# Fitting a minibinder to a prolyl-tRNA editing protein

The surface this binder covered is built mostly from loops, with some strand and helix alongside. Lysines and arginines lie along one part of it, and leucines, prolines and a methionine offer nonpolar patches nearby. It belongs to a prolyl-tRNA editing protein from Weissella, shown here as what may be a single domain.

Target sequence: MTPIEQVTQKLKSLGIGYTSVEHPPVFTTEEADKLIAGYAGTWTKTLLLNNSNKTEYYLVVMSDSARLDLKKFQSTVQSTRLSMASPERLKLKLGVTPGSVSIFGLLNNVDHDVHVYFDKQIVSTETLVFHPNDNTQTWFIKTGDVMKFVQEMGFEPSIVAL

Starting binder, 94 residues: GEEEKERQLEKILDLVDDFFDDLGLYFYYNSGYKNFKYYAKLFDKIEEEREKARKFAKKAFEELKKLDGDKLYDKLKEIVQKYLKKAAEKILRQ

Predicted complex (target, then binder):
């Protein structure tokens, strides 16, 4: 069973629906707008960060158009220096590659050492948009259902101003 | 004092780490995800150059500290920033 099939099966078991659109690879926002016109949602991106001794991990979900202010985020979460997790750490903690980072990787975080953060700006919107597998598949899922998924995986999502 | 000089070194090391963290985010935002093996090598190279830059900064500090100038921080920052620019050019040529 592929990682995306495991996520789909889990969402079904939780009664969570989503809209999935398959399309040719998209590399720009302009390309995406043309291919999925008529679907509404807030585009997101997801980063995994770790502290220097790799004892704490932070999964940050934010608007695709935003850029994370690392110093501000460090202050908000009261952490020492944070850096982007390596590809090896992505695989270890979330079972994902750099091209498939999303909150759905929490299914694979057996150590429960990933702290989940959502930008306040995207949480106020009704529908969030993800590339859960790669840039050929786009999911539209209600924000409340995203939060439910995170909670059902055993994590407490935090909402902060990024 | 010696404590103030050590704080100046810590500020320079923060500048080095900020530079490489920002560089990593730059590649993330401008996506080298076309081939994740390539991205993994790029990430490894960034970390390798970070460690080299941190070592360079510490060595420069020890040399400049011995010369003892009123503007230790400014001199160290100038030298380290020049080093960081060259390190970024090496990474971009990969």

The binder met the target with its first two helices and the loop between them. Each trial changed the baseline, the best design up to that point, and was compared with it. All structures came from models, and their effects on binding were predicted, not measured.

## The second helix and the aromatic contacts

Trial 1 made the change Tyr39Phe in the binder's second helix, where the tyrosine had rested on the target's Pro87 and Pro98. The calculation favored it, and it joined the baseline. The phenylalanine lay against target Met84 instead. Losing the hydroxyl probably let the ring settle more comfortably among nonpolar neighbors.

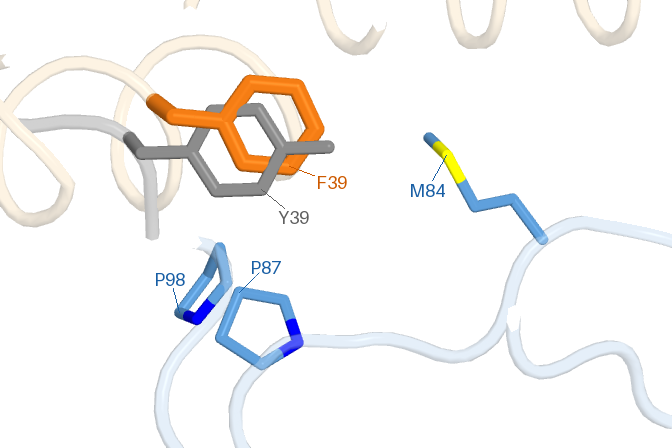
Tyr39Phe near target Met84, Pro87 and Pro98, with the old side chain in gray, the new one in orange and target residues in blue. Here and below, any dashes link polar atoms that lie close in one sampled model; the text counts only contacts that most of the models share.

Trial 2 paired Tyr33Asp with Phe43Ile. Tyr33, in the binder's loop, had touched and hydrogen-bonded to target His131, while Phe43 had covered the target from Met84 to Pro87. The pair ranked far worse. No reliable bound arrangement emerged, leaving no contacts to inspect. Isoleucine may cover that stretch less well than a broad ring, though either change could have been responsible.

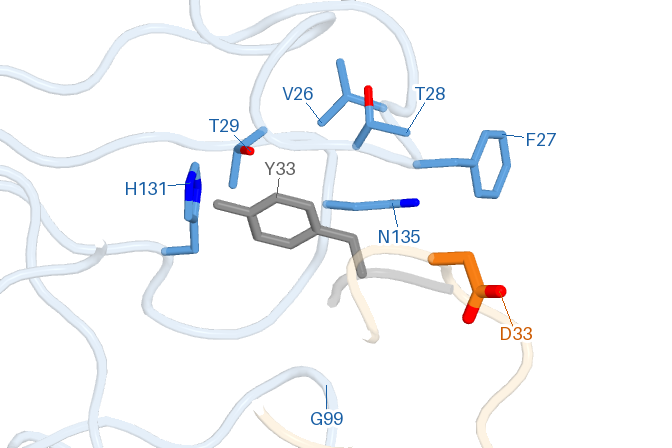
Tyr33Asp laid onto the earlier design's pose, near target Phe27, His131 and Asn135.

## The middle of the first helix

Trial 3 combined Tyr28Pro and Tyr29Leu. Binder Tyr28 had hydrogen-bonded to the backbone of target Thr46 and leaned on Leu47 and Met84. Binder Tyr29 had reached the target's Leu68 backbone and touched Lys45, Met62 and Arg67. Computed binding fell sharply, and the model could not place the binder with confidence. Neither new side chain can hydrogen-bond, and proline may also have distorted the helix.

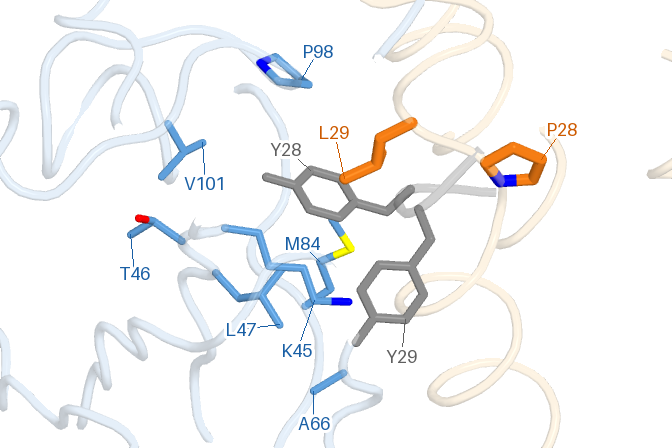
Tyr28Pro and Tyr29Leu near target Lys45, Thr46, Leu47 and Met84.

Trial 4 tested Asp21Asn alone. The aspartate had formed a salt bridge with target Arg81, hydrogen-bonded to Ser83 and touched Leu70. This change was predicted to weaken binding greatly, and no convincing complex was found. Asparagine is nearly the same shape but neutral, which suggests that the charge facing Arg81 mattered.

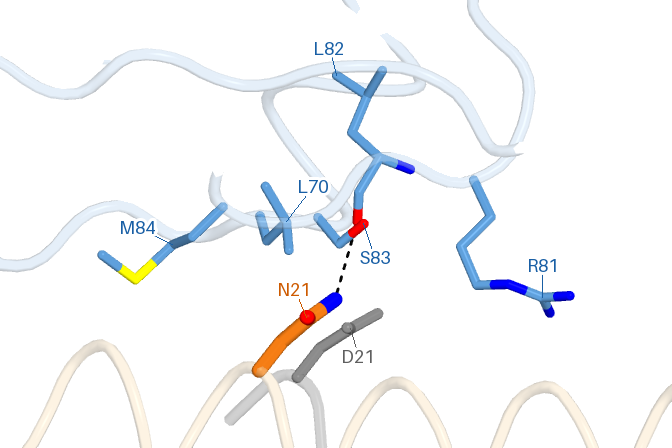
Asp21Asn near target Leu70, Arg81 and Ser83.

## The loop and its partners in the helices

Trial 5 repeated Asp21Asn and added Tyr33Arg, altering the residues that had met target Arg81 and His131, respectively. The calculation strongly disfavored the combination, and the binder's placement was uncertain. Since Asp21Asn had done as much alone, the result said little about the arginine.

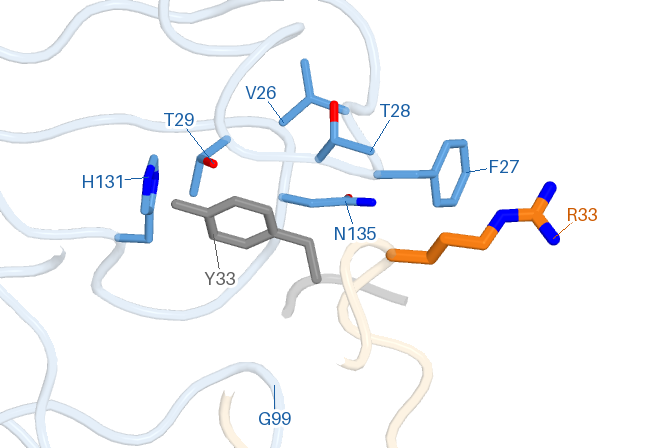
Tyr33Arg laid onto the earlier design's pose, near target Phe27, His131 and Asn135.

In trial 6, Asp17Gln came with Lys34Tyr. The aspartate had rested against target Arg81, and the loop lysine against target Phe27 and Thr28. The variant ranked much worse. Yet Gln17 kept the Arg81 contact and hydrogen-bonded to Ser83, while Tyr34 spread over the target's Val26 to Thr29, Ala32 and His131, with a backbone hydrogen bond to Asn135. Binder Tyr28 and Phe39 both left target Met84. That loss, or the missing charge near Arg81, may have outweighed the gains.

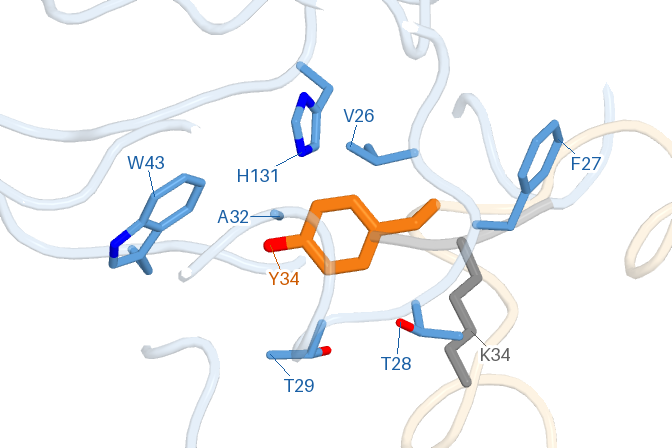
Lys34Tyr near target Val26, Phe27, Thr28 and His131, with the old binder laid onto the new pose.

Trial 7 joined Tyr33Trp, at the contact with target His131, to Arg50Asp, at a second-helix position with no consistent partner. Together they were computed to be highly unfavorable. Without a dependable model of the complex, the bulkier ring and the reversed charge could not be told apart as causes.

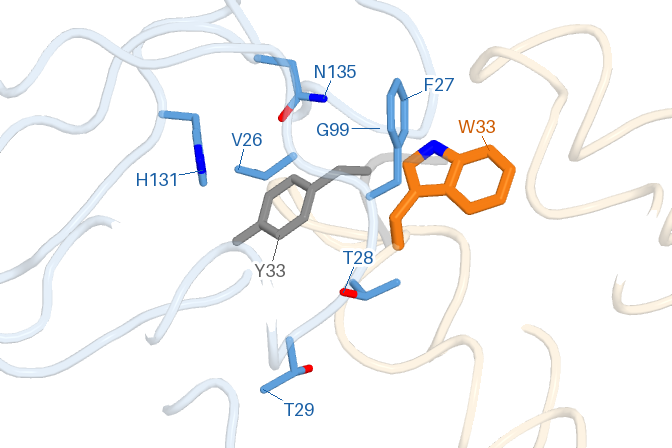
Tyr33Trp near target Phe27, His131 and Asn135.

## Around the target's Met84 and prolines

Trial 8 made the changes Tyr29Leu, Phe39Leu and Phe43His. The tyrosine had lain by target Lys45 and Arg67, Phe39 on Met84, and Phe43 along Met84 to Pro87. Computed binding went down steeply, and no trustworthy pose remained. Smaller or more polar side chains may have covered the nonpolar patch poorly, but no single change was isolated.

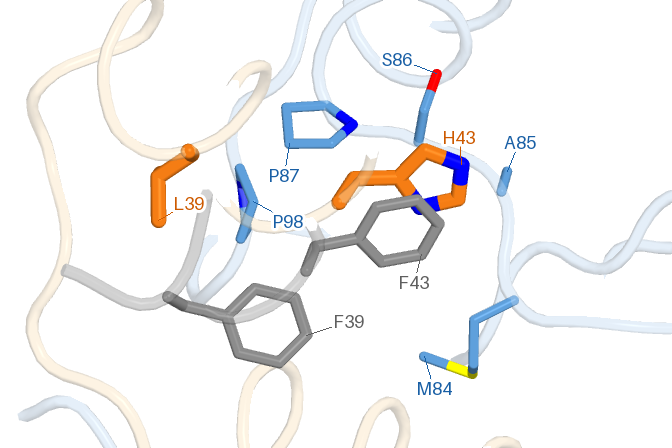
Phe43His and Phe39Leu near target Met84, Pro87 and Pro98.

Trial 9 brought together Asp21Glu, at the salt bridge to target Arg81, and Phe36Gln, where the ring had sat on target Pro98. The pair was predicted to weaken binding substantially. Glu21 kept its contacts with Leu70 and Ser83 but lost the salt bridge, and Gln36 traded the proline contact for a hydrogen bond to target Thr97. Glutamate carries the same charge as aspartate, so its extra length may have misplaced that charge, although the lost ring could also have contributed.

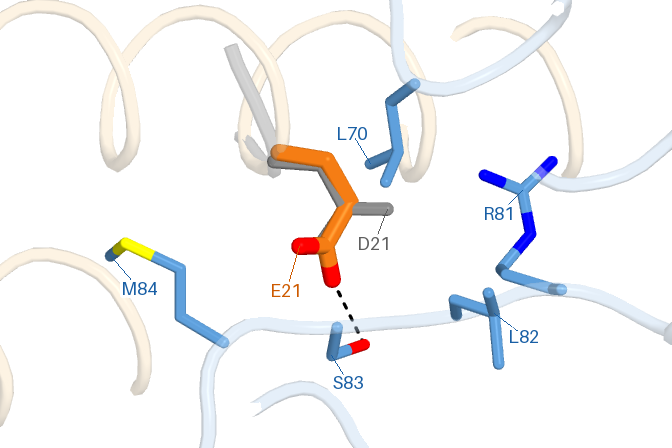
Asp21Glu near target Leu70, Arg81 and Ser83.

Trial 10 introduced Gly32Thr and Phe43Ser. The loop glycine had made no lasting contact, whereas the phenylalanine had spanned target Met84 to Pro87. This design ranked far below the baseline. Thr32 gained a hydrogen bond to the backbone of target Phe27, but Ser43 touched only Pro98, and binder Phe39 slipped off Met84. The small serine probably left too much of the ring's footprint bare.

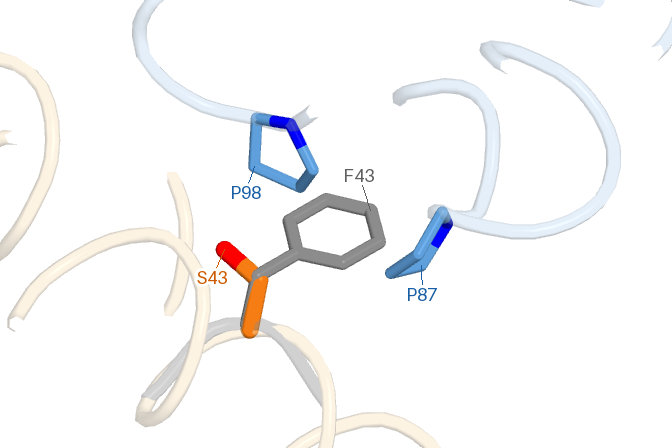
Phe43Ser near target Pro87 and Pro98, with the old binder laid onto the new pose.

Trial 11 combined Asp18Thr with Tyr28Gln. Asp18 had formed salt bridges with target Lys71 and Arg81, and Tyr28 had met Thr46, Leu47 and Met84. The calculation disfavored these changes, and the binder shifted. Thr18 offered only a hydrogen bond to Arg81. Gln28 found new partners in the target's Leu48, Ala85, Leu90 and Gly99, while binder Tyr29 lost Arg67 and Leu68. The new contacts apparently did not make up for the original ones.

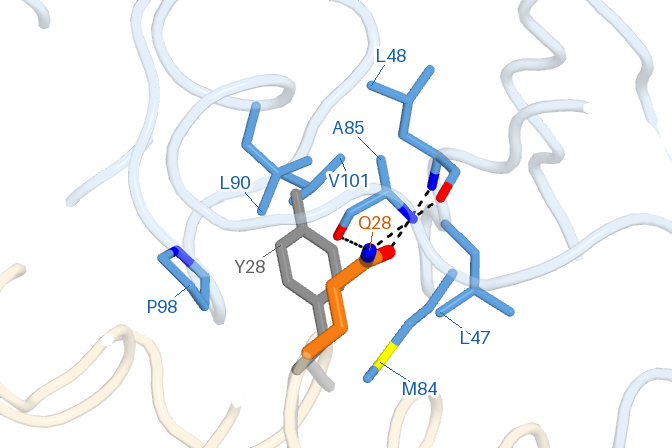
Tyr28Gln near target Leu47, Leu48, Ala85 and Leu90, with the old binder laid onto the new pose.

Trial 12 made the changes Gly24Ile, Tyr33Arg and Phe43Tyr. The glycine had only grazed target Met84, Tyr33 had bonded to His131, and Phe43 had lain along Met84 to Pro87. Computed binding went up, and all three were carried forward. Ile24 now pressed on Met84, and Arg33 lay against target Asp134 and Asn135. Tyr43 stayed on Ala85 to Pro87 and added hydrogen bonds to the backbone of Met84 and Ser86. Filling a gap and adding a hydroxyl to a well-placed ring are both plausible gains, though the credit belongs to the set.

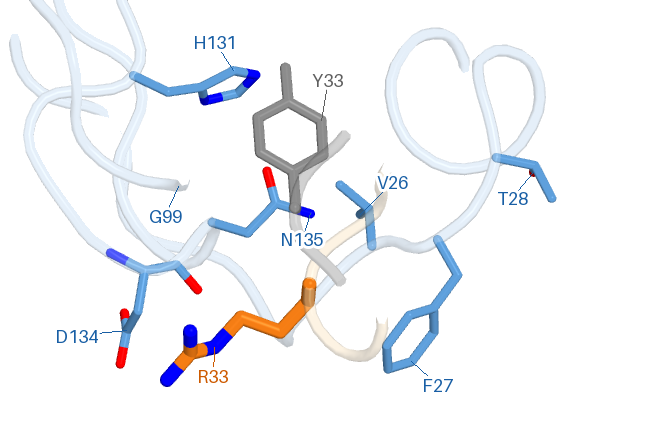
Tyr33Arg near target His131, Asp134 and Asn135.

## The charged contacts

Trial 13 replaced two binder arginines through Arg33Leu and Arg50Glu. The first had touched target Asp134 and Asn135, and the second had just brushed Ser83. The outcome was computed to be very unfavorable. Leu33 contacted target His131 and Asn135, and Glu50 had no stable partner. Farther away, binder Asp14 lost its backbone hydrogen bond to target Arg81, and Asp21 no longer pressed on Ser83. These modest differences did not clearly explain so large a drop.

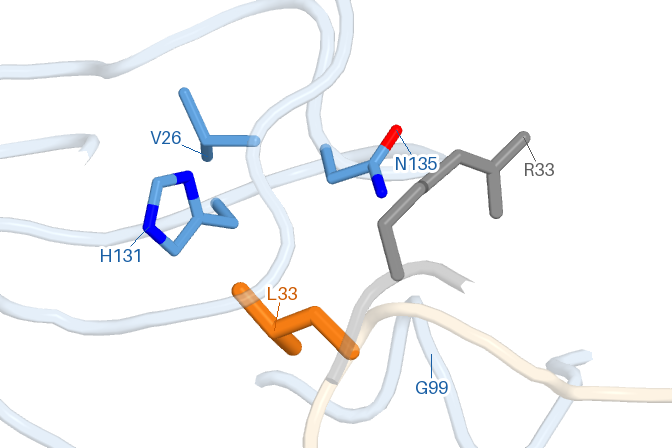
Arg33Leu near target His131 and Asn135, with the old binder laid onto the new pose.

Trial 14 paired Asp17Gln with Tyr28Val. In this baseline Asp17 had a salt bridge to target Arg81, and Tyr28 still met Thr46, Leu47 and Met84. The calculation heavily disfavored the pair, and the binder moved. Gln17 hydrogen-bonded to Arg81, while Val28 reached only target Pro98. Binder Asp18 lost its salt bridges, though Asp14 and Asp22 gained others. As in trial 11, replacing Tyr28 accompanied a shift, hinting that it helped position the helix.

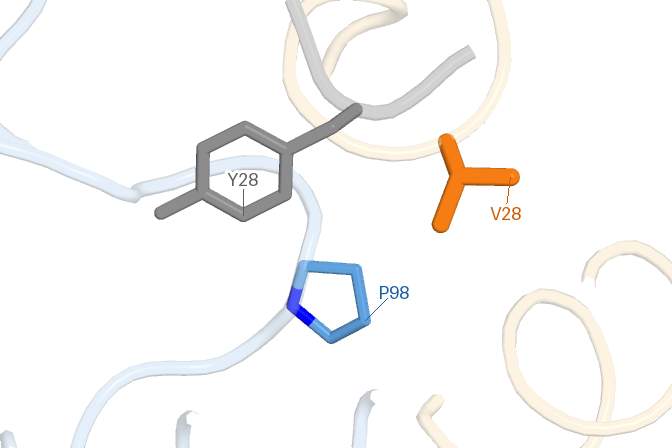
Tyr28Val near target Pro98, with the old binder laid onto the new pose.

Trial 15 tried Asp21Gly and Phe36Asn. The aspartate had engaged target Arg81 and Ser83, and the ring had covered Thr97 and Pro98. The variant ranked worse and bound in a different pose. Gly21 was left skimming target Met84, and Asn36 skimming Phe27. Removing a contact point from each helix probably left too little to hold the earlier arrangement.

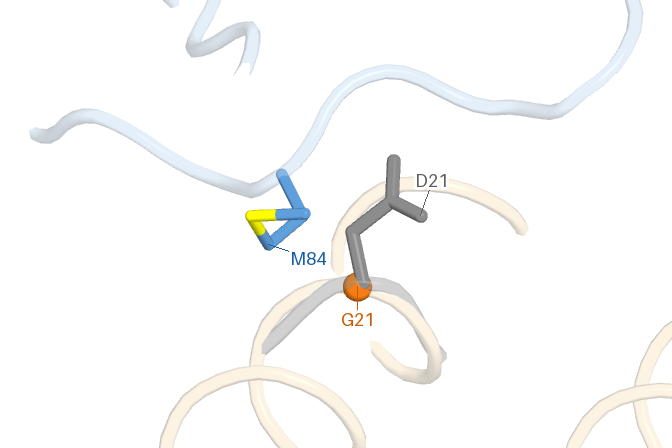
Asp21Gly near target Met84, with the old binder laid onto the new pose.

## Beside the target's Lys45 and Arg67

Trial 16 combined Leu25Phe, Tyr29His and Phe36Tyr. Leu25 had nestled against target Leu47, Leu70 and Met84. Tyr29 had touched Lys45 and Arg67 and bonded to the Leu68 backbone, and Phe36 had rested on Thr97 and Pro98. Computed binding dropped a long way. Phe25 and Tyr36 kept their predecessors' partners, but His29 hardly reached Lys45, and binder Phe39 left Met84. Histidine may have given up the tyrosine's contacts without supplying a useful substitute.

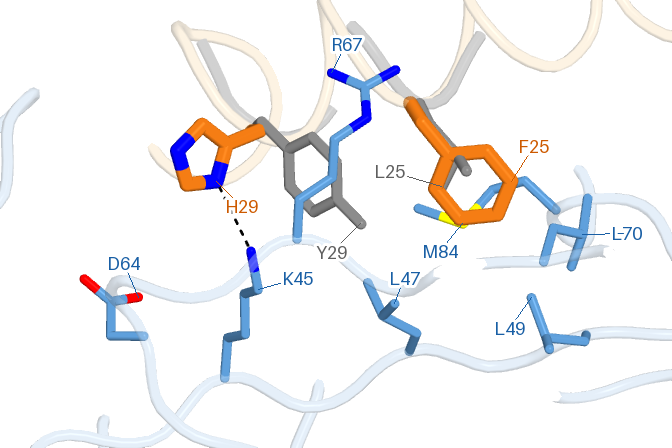
Leu25Phe and Tyr29His near target Lys45, Leu47, Arg67, Leu70 and Met84.

Trial 17 put Asp17Asn and Asp21Glu alongside Tyr29His. Both aspartates had formed salt bridges with target Arg81, and the tyrosine had met Lys45, Arg67 and Leu68. These changes were predicted to weaken binding greatly. Asn17 scarcely contacted Arg81. Glu21 hydrogen-bonded to Ser83 and the Met84 backbone but again missed the arginine, and His29 hydrogen-bonded to Lys45. Neutral hydrogen bonds seemed a poor exchange for the lost salt bridges.

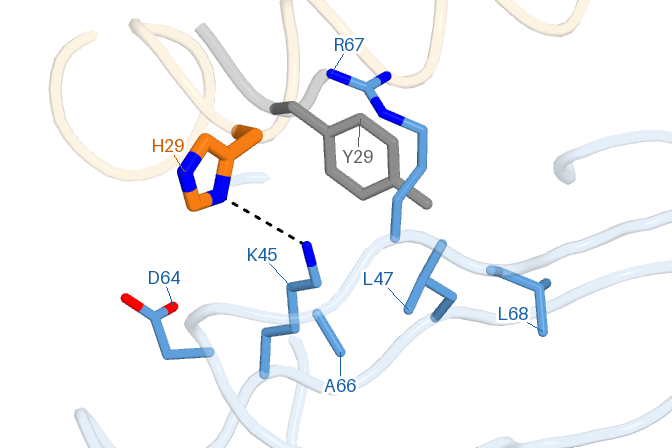
Tyr29His near target Lys45, Arg67 and Leu68.

Trial 18 made the changes Tyr26Asp and Tyr29Asp. Tyr26 had lacked a regular target contact, while Tyr29 had lain against Lys45 and Arg67 and bonded to the Leu68 backbone. The calculation favored the pair, which entered the baseline. Asp26 formed a salt bridge with target Arg67, as did the binder's existing Asp22. Asp29 paired with Lys45 and made a backbone hydrogen bond to target Thr29. Binder Phe36 and Phe39 gave up some contacts, but matching the positive patch with negative charge, which leucine and histidine could not offer, probably outweighed that.

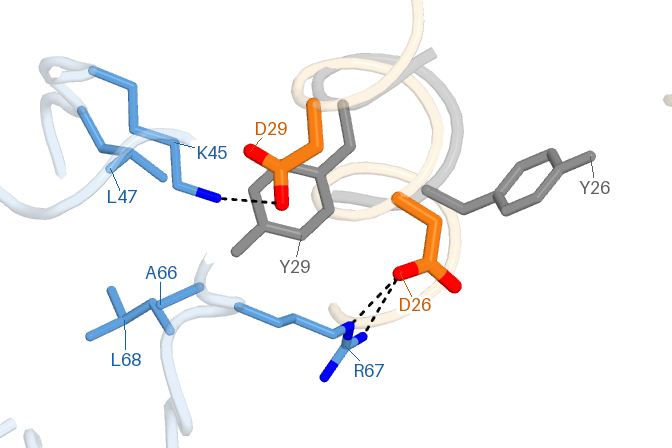
Tyr26Asp and Tyr29Asp near target Lys45, Arg67 and Leu68.

## The interface as a whole

The design from trial 18 was the best overall. It carried Gly24Ile, Tyr26Asp, Tyr29Asp, Tyr33Arg, Tyr39Phe and Phe43Tyr, ranked far better than the start, and had a confidently predicted interface.

Final binder sequence: GEEEKERQLEKILDLVDDFFDDLILDFYDNSGRKNFKYFAKLYDKIEEEREKARKFAKKAFEELKKLDGDKLYDKLKEIVQKYLKKAAEKILRQ

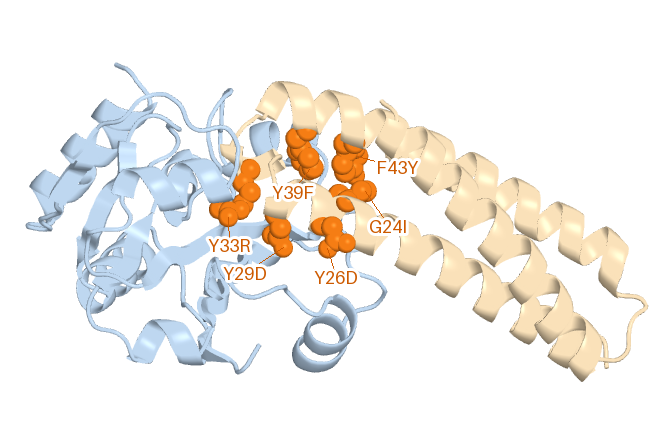
The final complex, with the target in pale blue, the binder in pale orange and side chains that differ from the start as orange spheres.

Against this target, the predictions favored a first helix lined with aspartates. Binder positions 14, 17, 18 and 21 surrounded target Arg81, with 18 also reaching Lys71. Positions 22 and 26 met Arg67, and 29 met Lys45. The evidence was clearest for Asp21, where asparagine alone sharply lowered computed binding and glutamate never recovered the salt bridge.

Among those charges, the favored design kept a nonpolar core of Ile24, Leu25 and Tyr28 over target Met84, with Tyr28 also bonding to the Thr46 backbone. On the second helix, it placed aromatic rings at 36, 39 and 43, all touching target Pro87. In the binder's loop, Arg33 ended up paired with target Asp64, and Lys34 lay by Phe27 and His131.

The calculations disfavored designs that neutralized the aspartates near Arg81, replaced Tyr28, or put smaller side chains in place of the second helix's rings. Most of those changes came in combinations, so their individual costs remained uncertain. Extra contacts did not reliably improve predicted binding when they came at the expense of these salt bridges or the nonpolar core.